# Reading a nanobody interface on a DUF2945 protein, swap by swap

The target is a bacterial DUF2945 domain-containing protein. The site lies mostly on its strands, with a few loop residues, and mixes positively charged side chains with hydrophobic ones.

Target sequence: MPQEFRRGDRVEWNFRGRRVVGKVRKRLTARTEVAGQVVAASKDDPRYLVRSEKTGKETVRRPSGLTKLS

Starting nanobody (VHH): QVQLQESGGGLVQAGGSLRLSCAASGSIFSSYDVGWYRQAPGKQRELVAVIDGGDTNYADSVKGRFTISRDNAKNTVYLQMDSLRPEDTAVYYCNAIHILLPSMQYWGQGTQVTVSS

Predicted complex (target, then binder):
Amino acid sequence: MPQEFRRGDRVEWNFRGRRVVGKVRKRLTARTEVAGQVVAASKDDPRYLVRSEKTGKETVRRPSGLTKLS
Amino acid sequence: QVQLQESGGGLVQAGGSLRLSCAASGSIFSSYDVGWYRQAPGKQRELVAVIDGGDTNYADSVKGRFTISRDNAKNTVYLQMDSLRPEDTAVYYCNAIHILLPSMQYWGQGTQVTVSS
Repeated sequence: MPQEFRRGDRVEWNFRGRRVVGKVRKRLTARTEVAGQVVAASKDDPRYLVRSEKTGKETVRRPSGLTKLS
Repeated sequence: QVQLQESGGGLVQAGGSLRLSCAASGSIFSSYDVGWYRQAPGKQRELVAVIDGGDTNYADSVKGRFTISRDNAKNTVYLQMDSLRPEDTAVYYCNAIHILLPSMQYWGQGTQVTVSS
């Protein structure tokens, strides 16, 4: 089972070899259009919209690419 | 869709300088993160420098010698390479990754940099 995250969870991920810290904004569990592209999320294959604390930029990540912080 | 064109490579003596350019076919700075990679013969491609908003990061092997920058008006990212060494010899690639959807990314075709001793 992939790890589940909730809105507001503080998480980290890797981007180009750098550690980025942010928060979960939304759990995507259905087929969704983001930036004109289809994100094929489902309840069994969810995606997470996360937002960087440093830059405010949002990005869509798989649960396998996220680590929950304390 | 983003198209990337590198330029500025060539042959240079050790201690010399080159400036690489990565020109994009559209505005990339609001939607894409841009980085420079290099690949020497027989080696894996390695990250050299990235620019994100105003923050920069460099591989340890190039810190203090290389500078990444951008010109928003020209939609171009630069890599200024100073104090070049023979070990900097490689094909240099520009890479753009969509910030929101990181599976969307594009590579330039590369530009050869050769540093003679």

One part of the site centers on target F15, R16 and R18. The other includes target V34, A35, Q37 and V39, along with the strand from K57 to R61. Residues are numbered sequentially along each chain, not by an antibody scheme.

All structures and binding effects described here are computed, and none has been measured. Each round applies one or more swaps to the best design so far, called the reference.

## Round 1: P102N

What happens when a proline in the binder's CDR3 becomes asparagine?

Result: Predicted affinity falls sharply. Binder P102 only grazes target T59, V60 and R61, yet the asparagine variant cannot be placed reliably on the target. Such light contacts do not explain the loss. Proline restricts the backbone, so it may be holding the loop in shape.

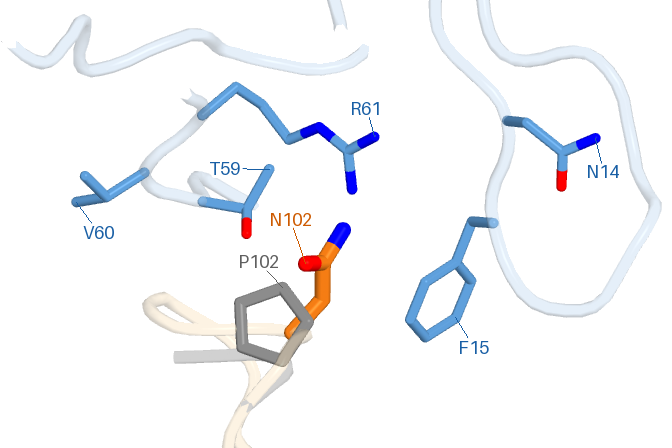
P102N beside target T59, V60 and R61, with the old side chain gray, the new one orange and target residues blue. Dashes in these pictures mark polar contacts in a single prediction; the text goes by what most predictions agree on, which may be fewer bonds.

## Round 2: N57Q

Does it matter if an amide side chain in CDR2 grows by one carbon?

Result: The swap is favored by the calculation. Binder N57 rests against target R18, and Q57 keeps that contact while adding a hydrogen bond to it. The extra reach plausibly brings the amide oxygen within range of the arginine's donor groups. N57Q joins the reference.

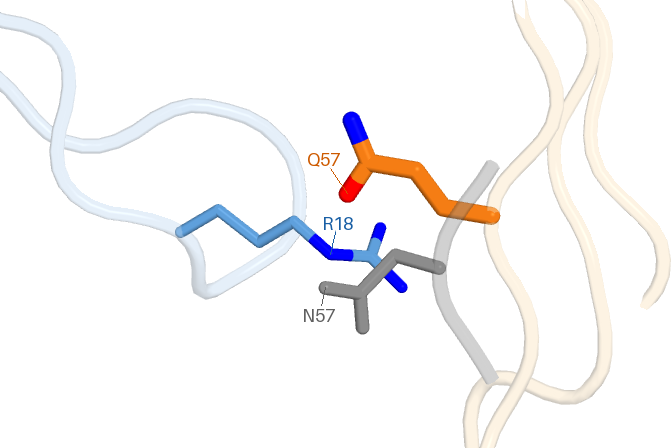
N57Q shown with target R18.

## Round 3: I97W

How does the design fare with tryptophan in place of a CDR3 isoleucine?

Result: It is far inferior by the score. Binder I97 lies against target F15 and R16, whereas W97 yields no dependable model of the complex. Aromatic rings can pair well with both phenylalanine and arginine, but this spot may be fitted to the shape of isoleucine.

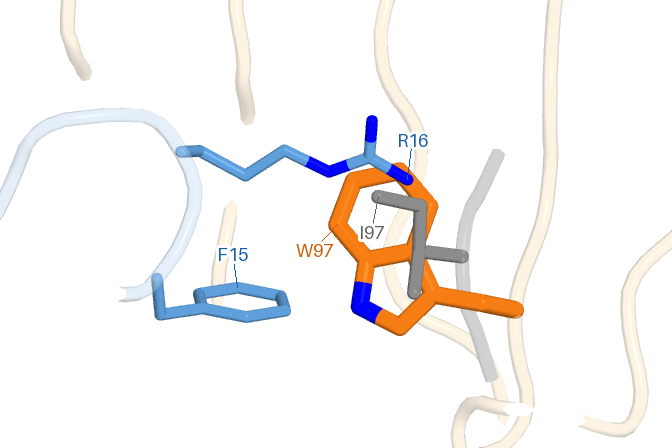
I97W next to target F15 and R16.

## Round 4: N95R

What follows from putting arginine at the base of CDR3?

Result: Predicted affinity is much lower. Binder N95 hydrogen-bonds to target R16 through both its backbone and its side chain. With R95, no convincing binding mode emerges. A likely reason is that a compact hydrogen-bond acceptor gives way to a long cation beside another positive charge.

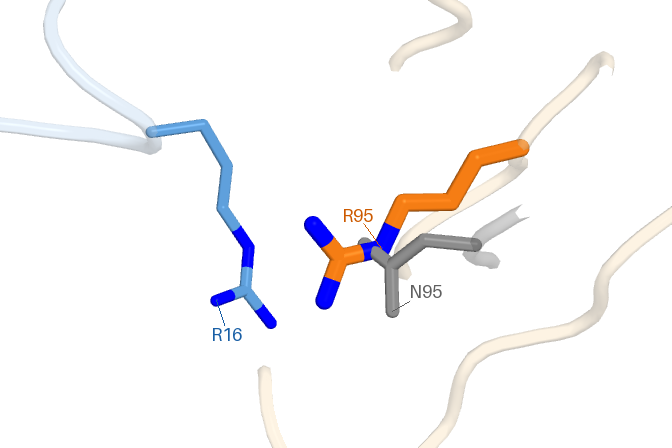
N95R alongside target R16.

## Round 5: L100A/M104L

Suppose one CDR3 leucine shrinks to alanine while a nearby methionine becomes leucine. Which way does the prediction move?

Result: Predicted affinity rises, and both swaps enter the reference. Binder A100 gives up the leucine's packing against target V34, E58 and T59, but keeps its backbone hydrogen bonds to target T59 and the backbone of V60. Binder L104 meets target Q37, as the methionine does.

Elsewhere, binder H98 gains contact with target A35, and binder L101 with target V39. The loop may be settling more comfortably onto the surface, though neither swap can be credited alone.

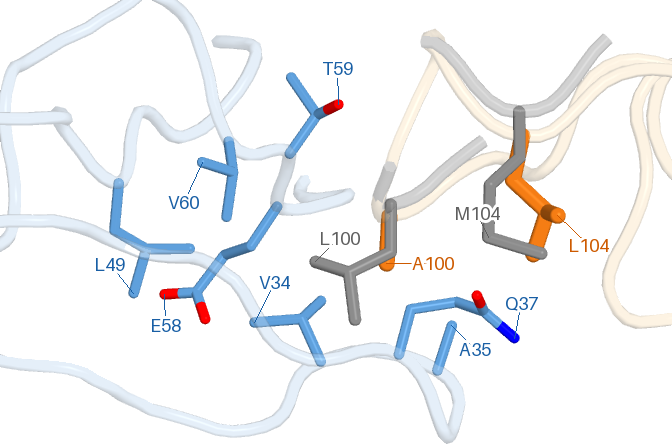
L100A/M104L among target V34, A35, Q37, E58, T59 and V60.

## Round 6: D33F/I99A

What if phenylalanine replaces a CDR1 aspartate and a CDR3 isoleucine is trimmed to alanine?

Result: The pair is strongly disfavored by the calculation. In the reference, binder D33 touches target F15 and R16, holding the latter by a salt bridge and a backbone hydrogen bond. Binder I99 leans on target K57 and bonds through its backbone to target T59. The variant has no trustworthy placement, perhaps through crowding at 33, lost packing at 99, or both.

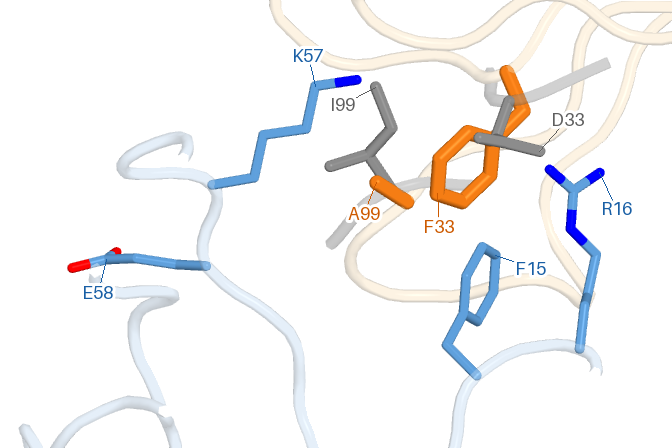
D33F/I99A with target F15, R16, K57 and E58.

## Round 7: V34I/A100Y

How do a slightly larger side chain in CDR1 and a tyrosine in CDR3 work together?

Result: Predicted affinity falls steeply. Binder V34 hardly reaches target R16, and binder A100 engages target T59 and V60 through its backbone. The variant's position on the target is uncertain. Tyrosine might disturb that backbone pairing, but its effect cannot be separated from that of V34I.

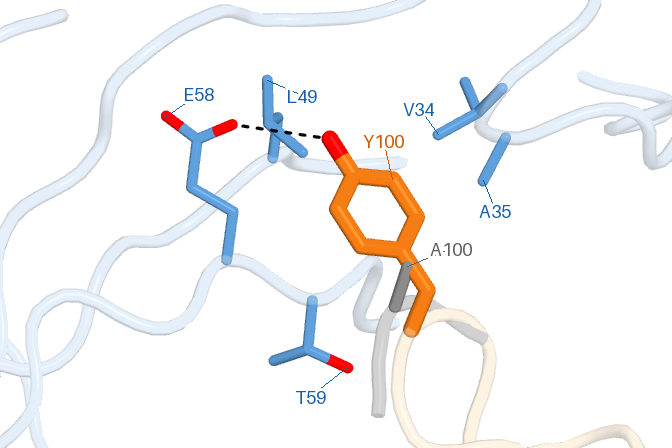
A100Y near target V34, A35, L49, E58 and T59.

## Round 8: A100I/P102G

What comes of giving CDR3 a branched side chain at 100 and a glycine at 102?

Result: By the score, this design is far inferior. The reference has backbone bonds from binder A100 to target T59 and V60, with binder P102 skimming the same strand. No reliable complex is found after the swaps. Isoleucine branches close to the backbone and glycine loosens it, so either could alter the loop's shape.

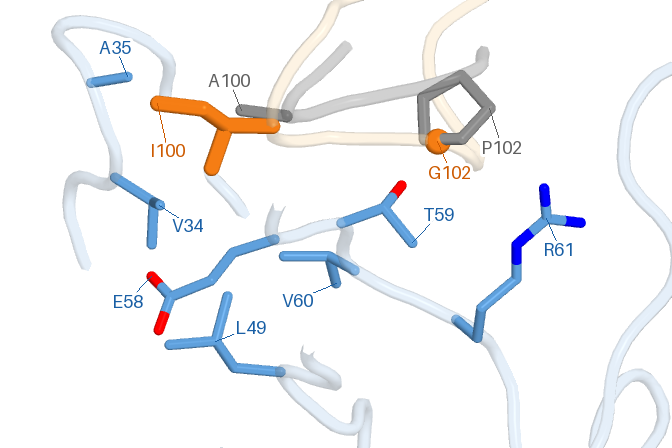
A100I/P102G beside target V34, A35 and E58 through R61.

## Round 9: L101E

On a target rich in arginine, what does trading a CDR3 leucine for glutamate do?

Result: Predicted affinity is far lower. Binder L101 nestles against target Q37 and V39, while E101 only brushes target Q37 and R62. Binder S31 and H98 gain hydrogen bonds to the backbone of target A35, and H98 also meets target Q37.

Against those gains, packing is lost between binder D33 and target R16 and between binder I99 and target K57, as is the backbone bond from binder A100 to target T59. A charge seems poorly suited to this partly hydrophobic patch, and the disturbance spreads across the interface.

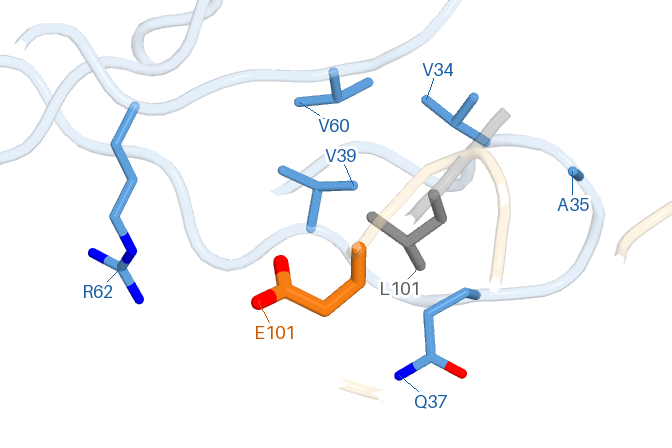
L101E amid target V34, A35, Q37, V39, V60 and R62.

## Round 10: P102G

What does glycine at CDR3 position 102 do on its own?

Result: The calculation strongly disfavors it. Binder P102 makes only glancing contact with target T59, V60 and R61, but its removal again leaves no credible placement. This swap could suffice to explain round 8. Since asparagine and glycine fare alike, proline's contribution is probably conformational.

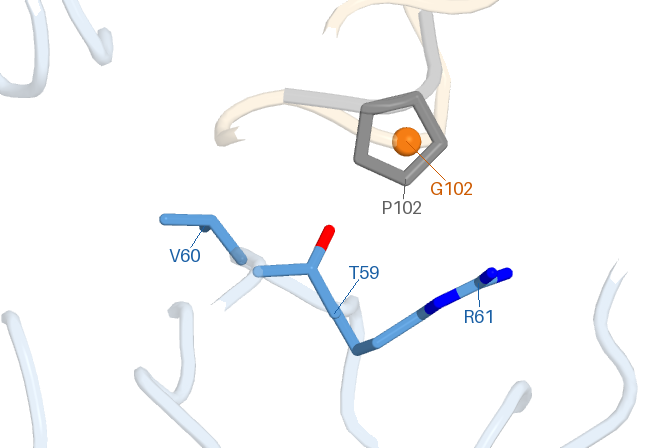
P102G next to target T59, V60 and R61.

## Round 11: D52W/L101Q

Where does the design land with tryptophan in CDR2 and a neutral amide at CDR3 position 101?

Result: Predicted affinity falls a long way. The swaps remove the acid that links binder position 52 to target K57, and the leucine that covers target Q37 and V39. The new complex is too uncertain to read. The outcome fits a preference for a nonpolar residue at 101, although the bulky tryptophan may also contribute.

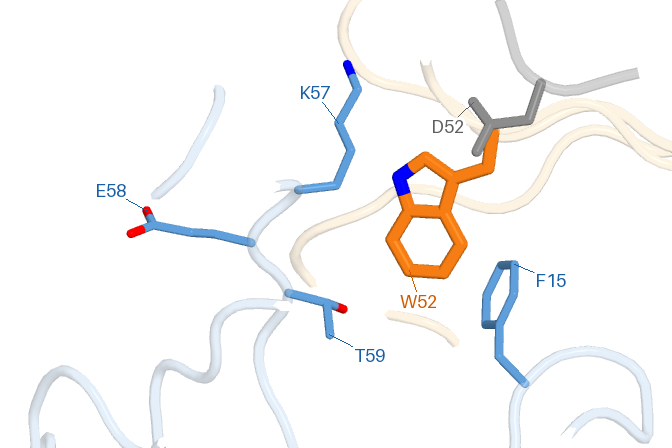
D52W shown with target F15, K57, E58 and T59.

## Round 12: D33N/A100T

What about two modest changes, acid to amide in CDR1 and alanine to threonine in CDR3?

Result: Together they are much inferior by the score. Binder N33 retains its packing against target F15 and R16 and its backbone bond to R16, while a hydrogen bond replaces the salt bridge. Binder T100 keeps the backbone bonds to target T59 and V60 and adds contact with target A35.

Binder P102 now presses on target R61, but binder H98 loses target A35 and binder I99 loses target K57. Threonine may be nudging CDR3 aside, though these contacts do not establish which swap is responsible.

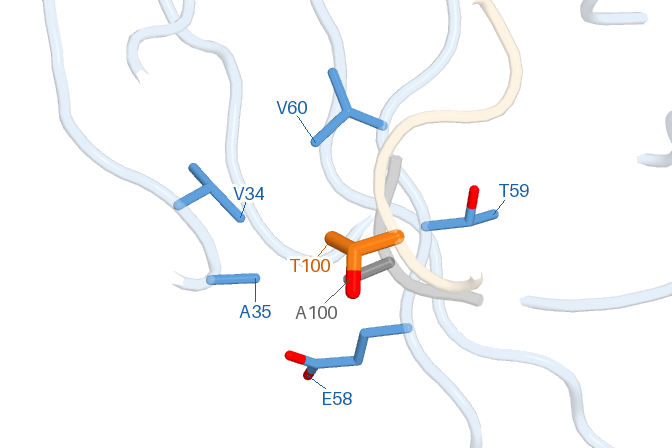
A100T among target V34, A35, E58, T59 and V60.

## Round 13: A96K/I97V

How does CDR3 respond to a lysine at 96 and a shorter branched residue at 97?

Result: Predicted affinity is much lower. Binder A96 scarcely contacts target R16, while binder I97 sits against target F15 and R16. The variant finds no well-defined binding mode. Added bulk and positive charge near the arginine could be the cause, as could thinner packing from valine.

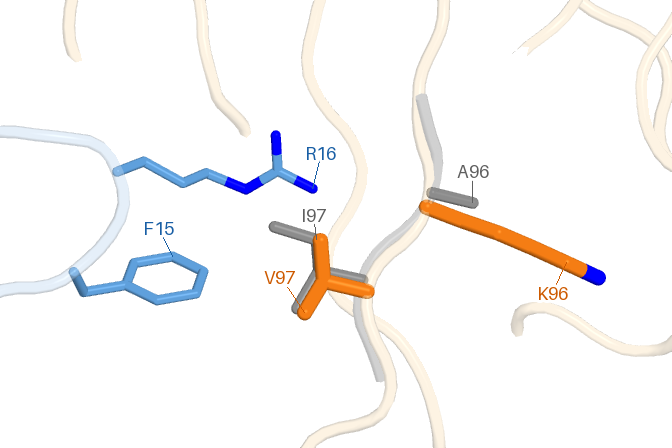
A96K/I97V beside target F15 and R16.

## Round 14: G35M/I97F

What is the effect of methionine in place of a CDR1 glycine, combined with phenylalanine at CDR3 position 97?

Result: The combination is heavily disfavored by the calculation. Binder G35 lies just within reach of target R16, and binder I97 contacts both that arginine and target F15. With both positions enlarged, the complex cannot be modelled with confidence. Crowding around the arginine is a reasonable guess.

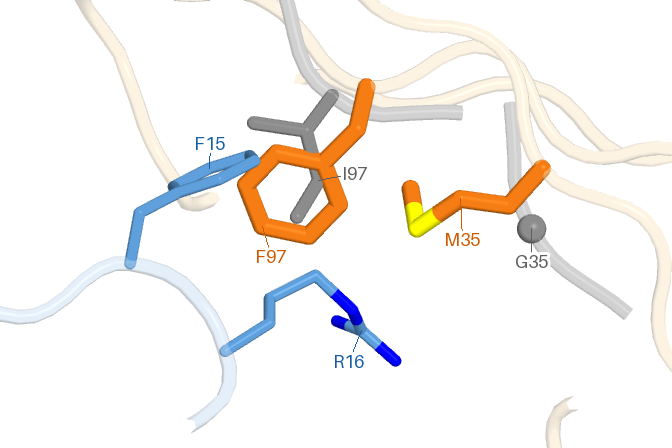
G35M/I97F near target F15 and R16.

## Round 15: V50F

Does an aromatic ring in place of a CDR2 valine change the picture?

Result: Predicted affinity falls greatly. Binder V50 rests on target R16, and F50 leaves the binder without a dependable placement. Because this swap comes alone, it suggests more directly that room beside the arginine is limited.

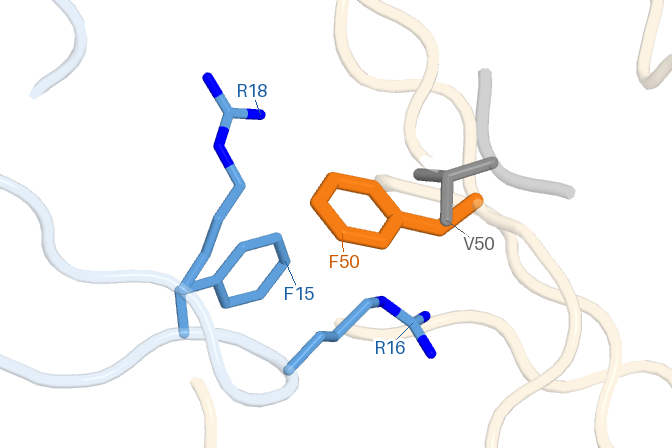
V50F with target F15, R16 and R18.

## Round 16: D33S

What happens when serine takes over from aspartate at CDR1 position 33?

Result: The design is superior by the score and becomes the reference. Binder S33 keeps the contact with target F15 and the backbone bond to target R16. A side-chain hydrogen bond replaces the salt bridge and packing with that arginine. The salt bridge from binder D52 to target K57 also disappears.

The contacts alone do not explain the gain. Perhaps a small hydroxyl satisfies the arginine at a lower cost in shed water than a carboxylate does.

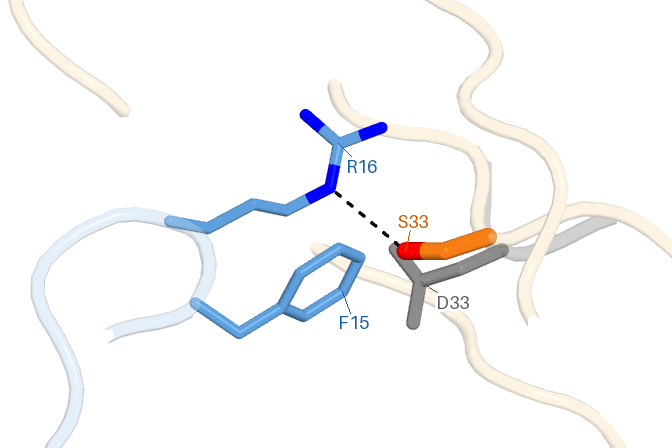
D33S alongside target F15 and R16.

## Round 17: D52N/I97H

How do an amide at CDR2 position 52 and a histidine at CDR3 position 97 compare with the reference?

Result: Predicted affinity is far lower. Binder D52 now only grazes target F15, whereas binder I97 still lies against target F15 and R16. No reliable arrangement emerges for the variant. Histidine is the likelier cause, given the other changes tried at 97, but D52N is not tested separately.

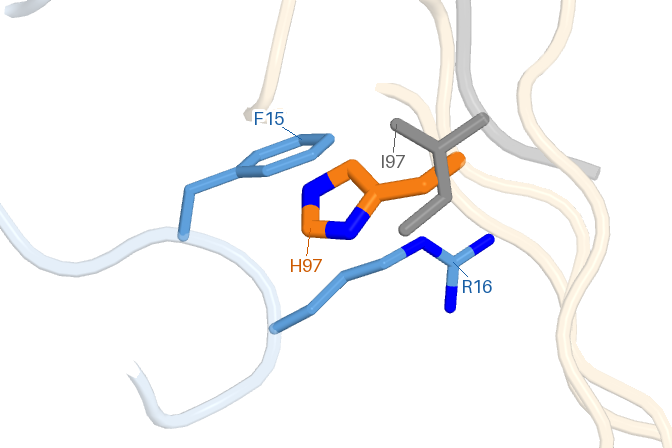
I97H next to target F15 and R16.

## The final design and what the target wants

The best design carries D33S/N57Q/L100A/M104L. Its predicted affinity is far higher than that of the starting nanobody, and its interface is modelled with confidence.

Final sequence: QVQLQESGGGLVQAGGSLRLSCAASGSIFSSYSVGWYRQAPGKQRELVAVIDGGDTQYADSVKGRFTISRDNAKNTVYLQMDSLRPEDTAVYYCNAIHIALPSLQYWGQGTQVTVSS

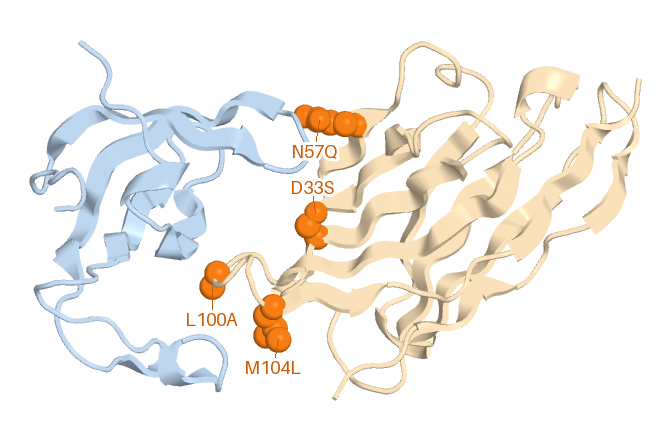
The whole final complex, with the target pale blue, the binder pale orange and side chains that differ from the start as orange spheres.

Around target R16, the predictions favor a close-fitting, neutral set of neighbors. Binder S33, N95 and framework Y37 supply hydrogen bonds, while aliphatic V50 and I97 supply packing. Binder S33 and I97 also cover target F15. At binder position 57, glutamine is preferred to asparagine, apparently for its reach toward target R18.

Along the strands, the predictions favor a CDR3 that bonds through its backbone, from binder I99 to target T59 and from binder A100 to target V60. Binder H98 meets target A35, nonpolar L101 covers target Q37 and V39, and L104 adds contact with Q37. Alanine at 100 and leucine at 104 are supported only as a pair. Proline is preferred at 102 despite its sparse contacts.

The calculations argue against bulky or positive side chains near target R16, glutamate at binder position 101, and more flexible residues at 102. Nor do they call for an acid opposite each positive charge, since the best predicted interface has no salt bridge.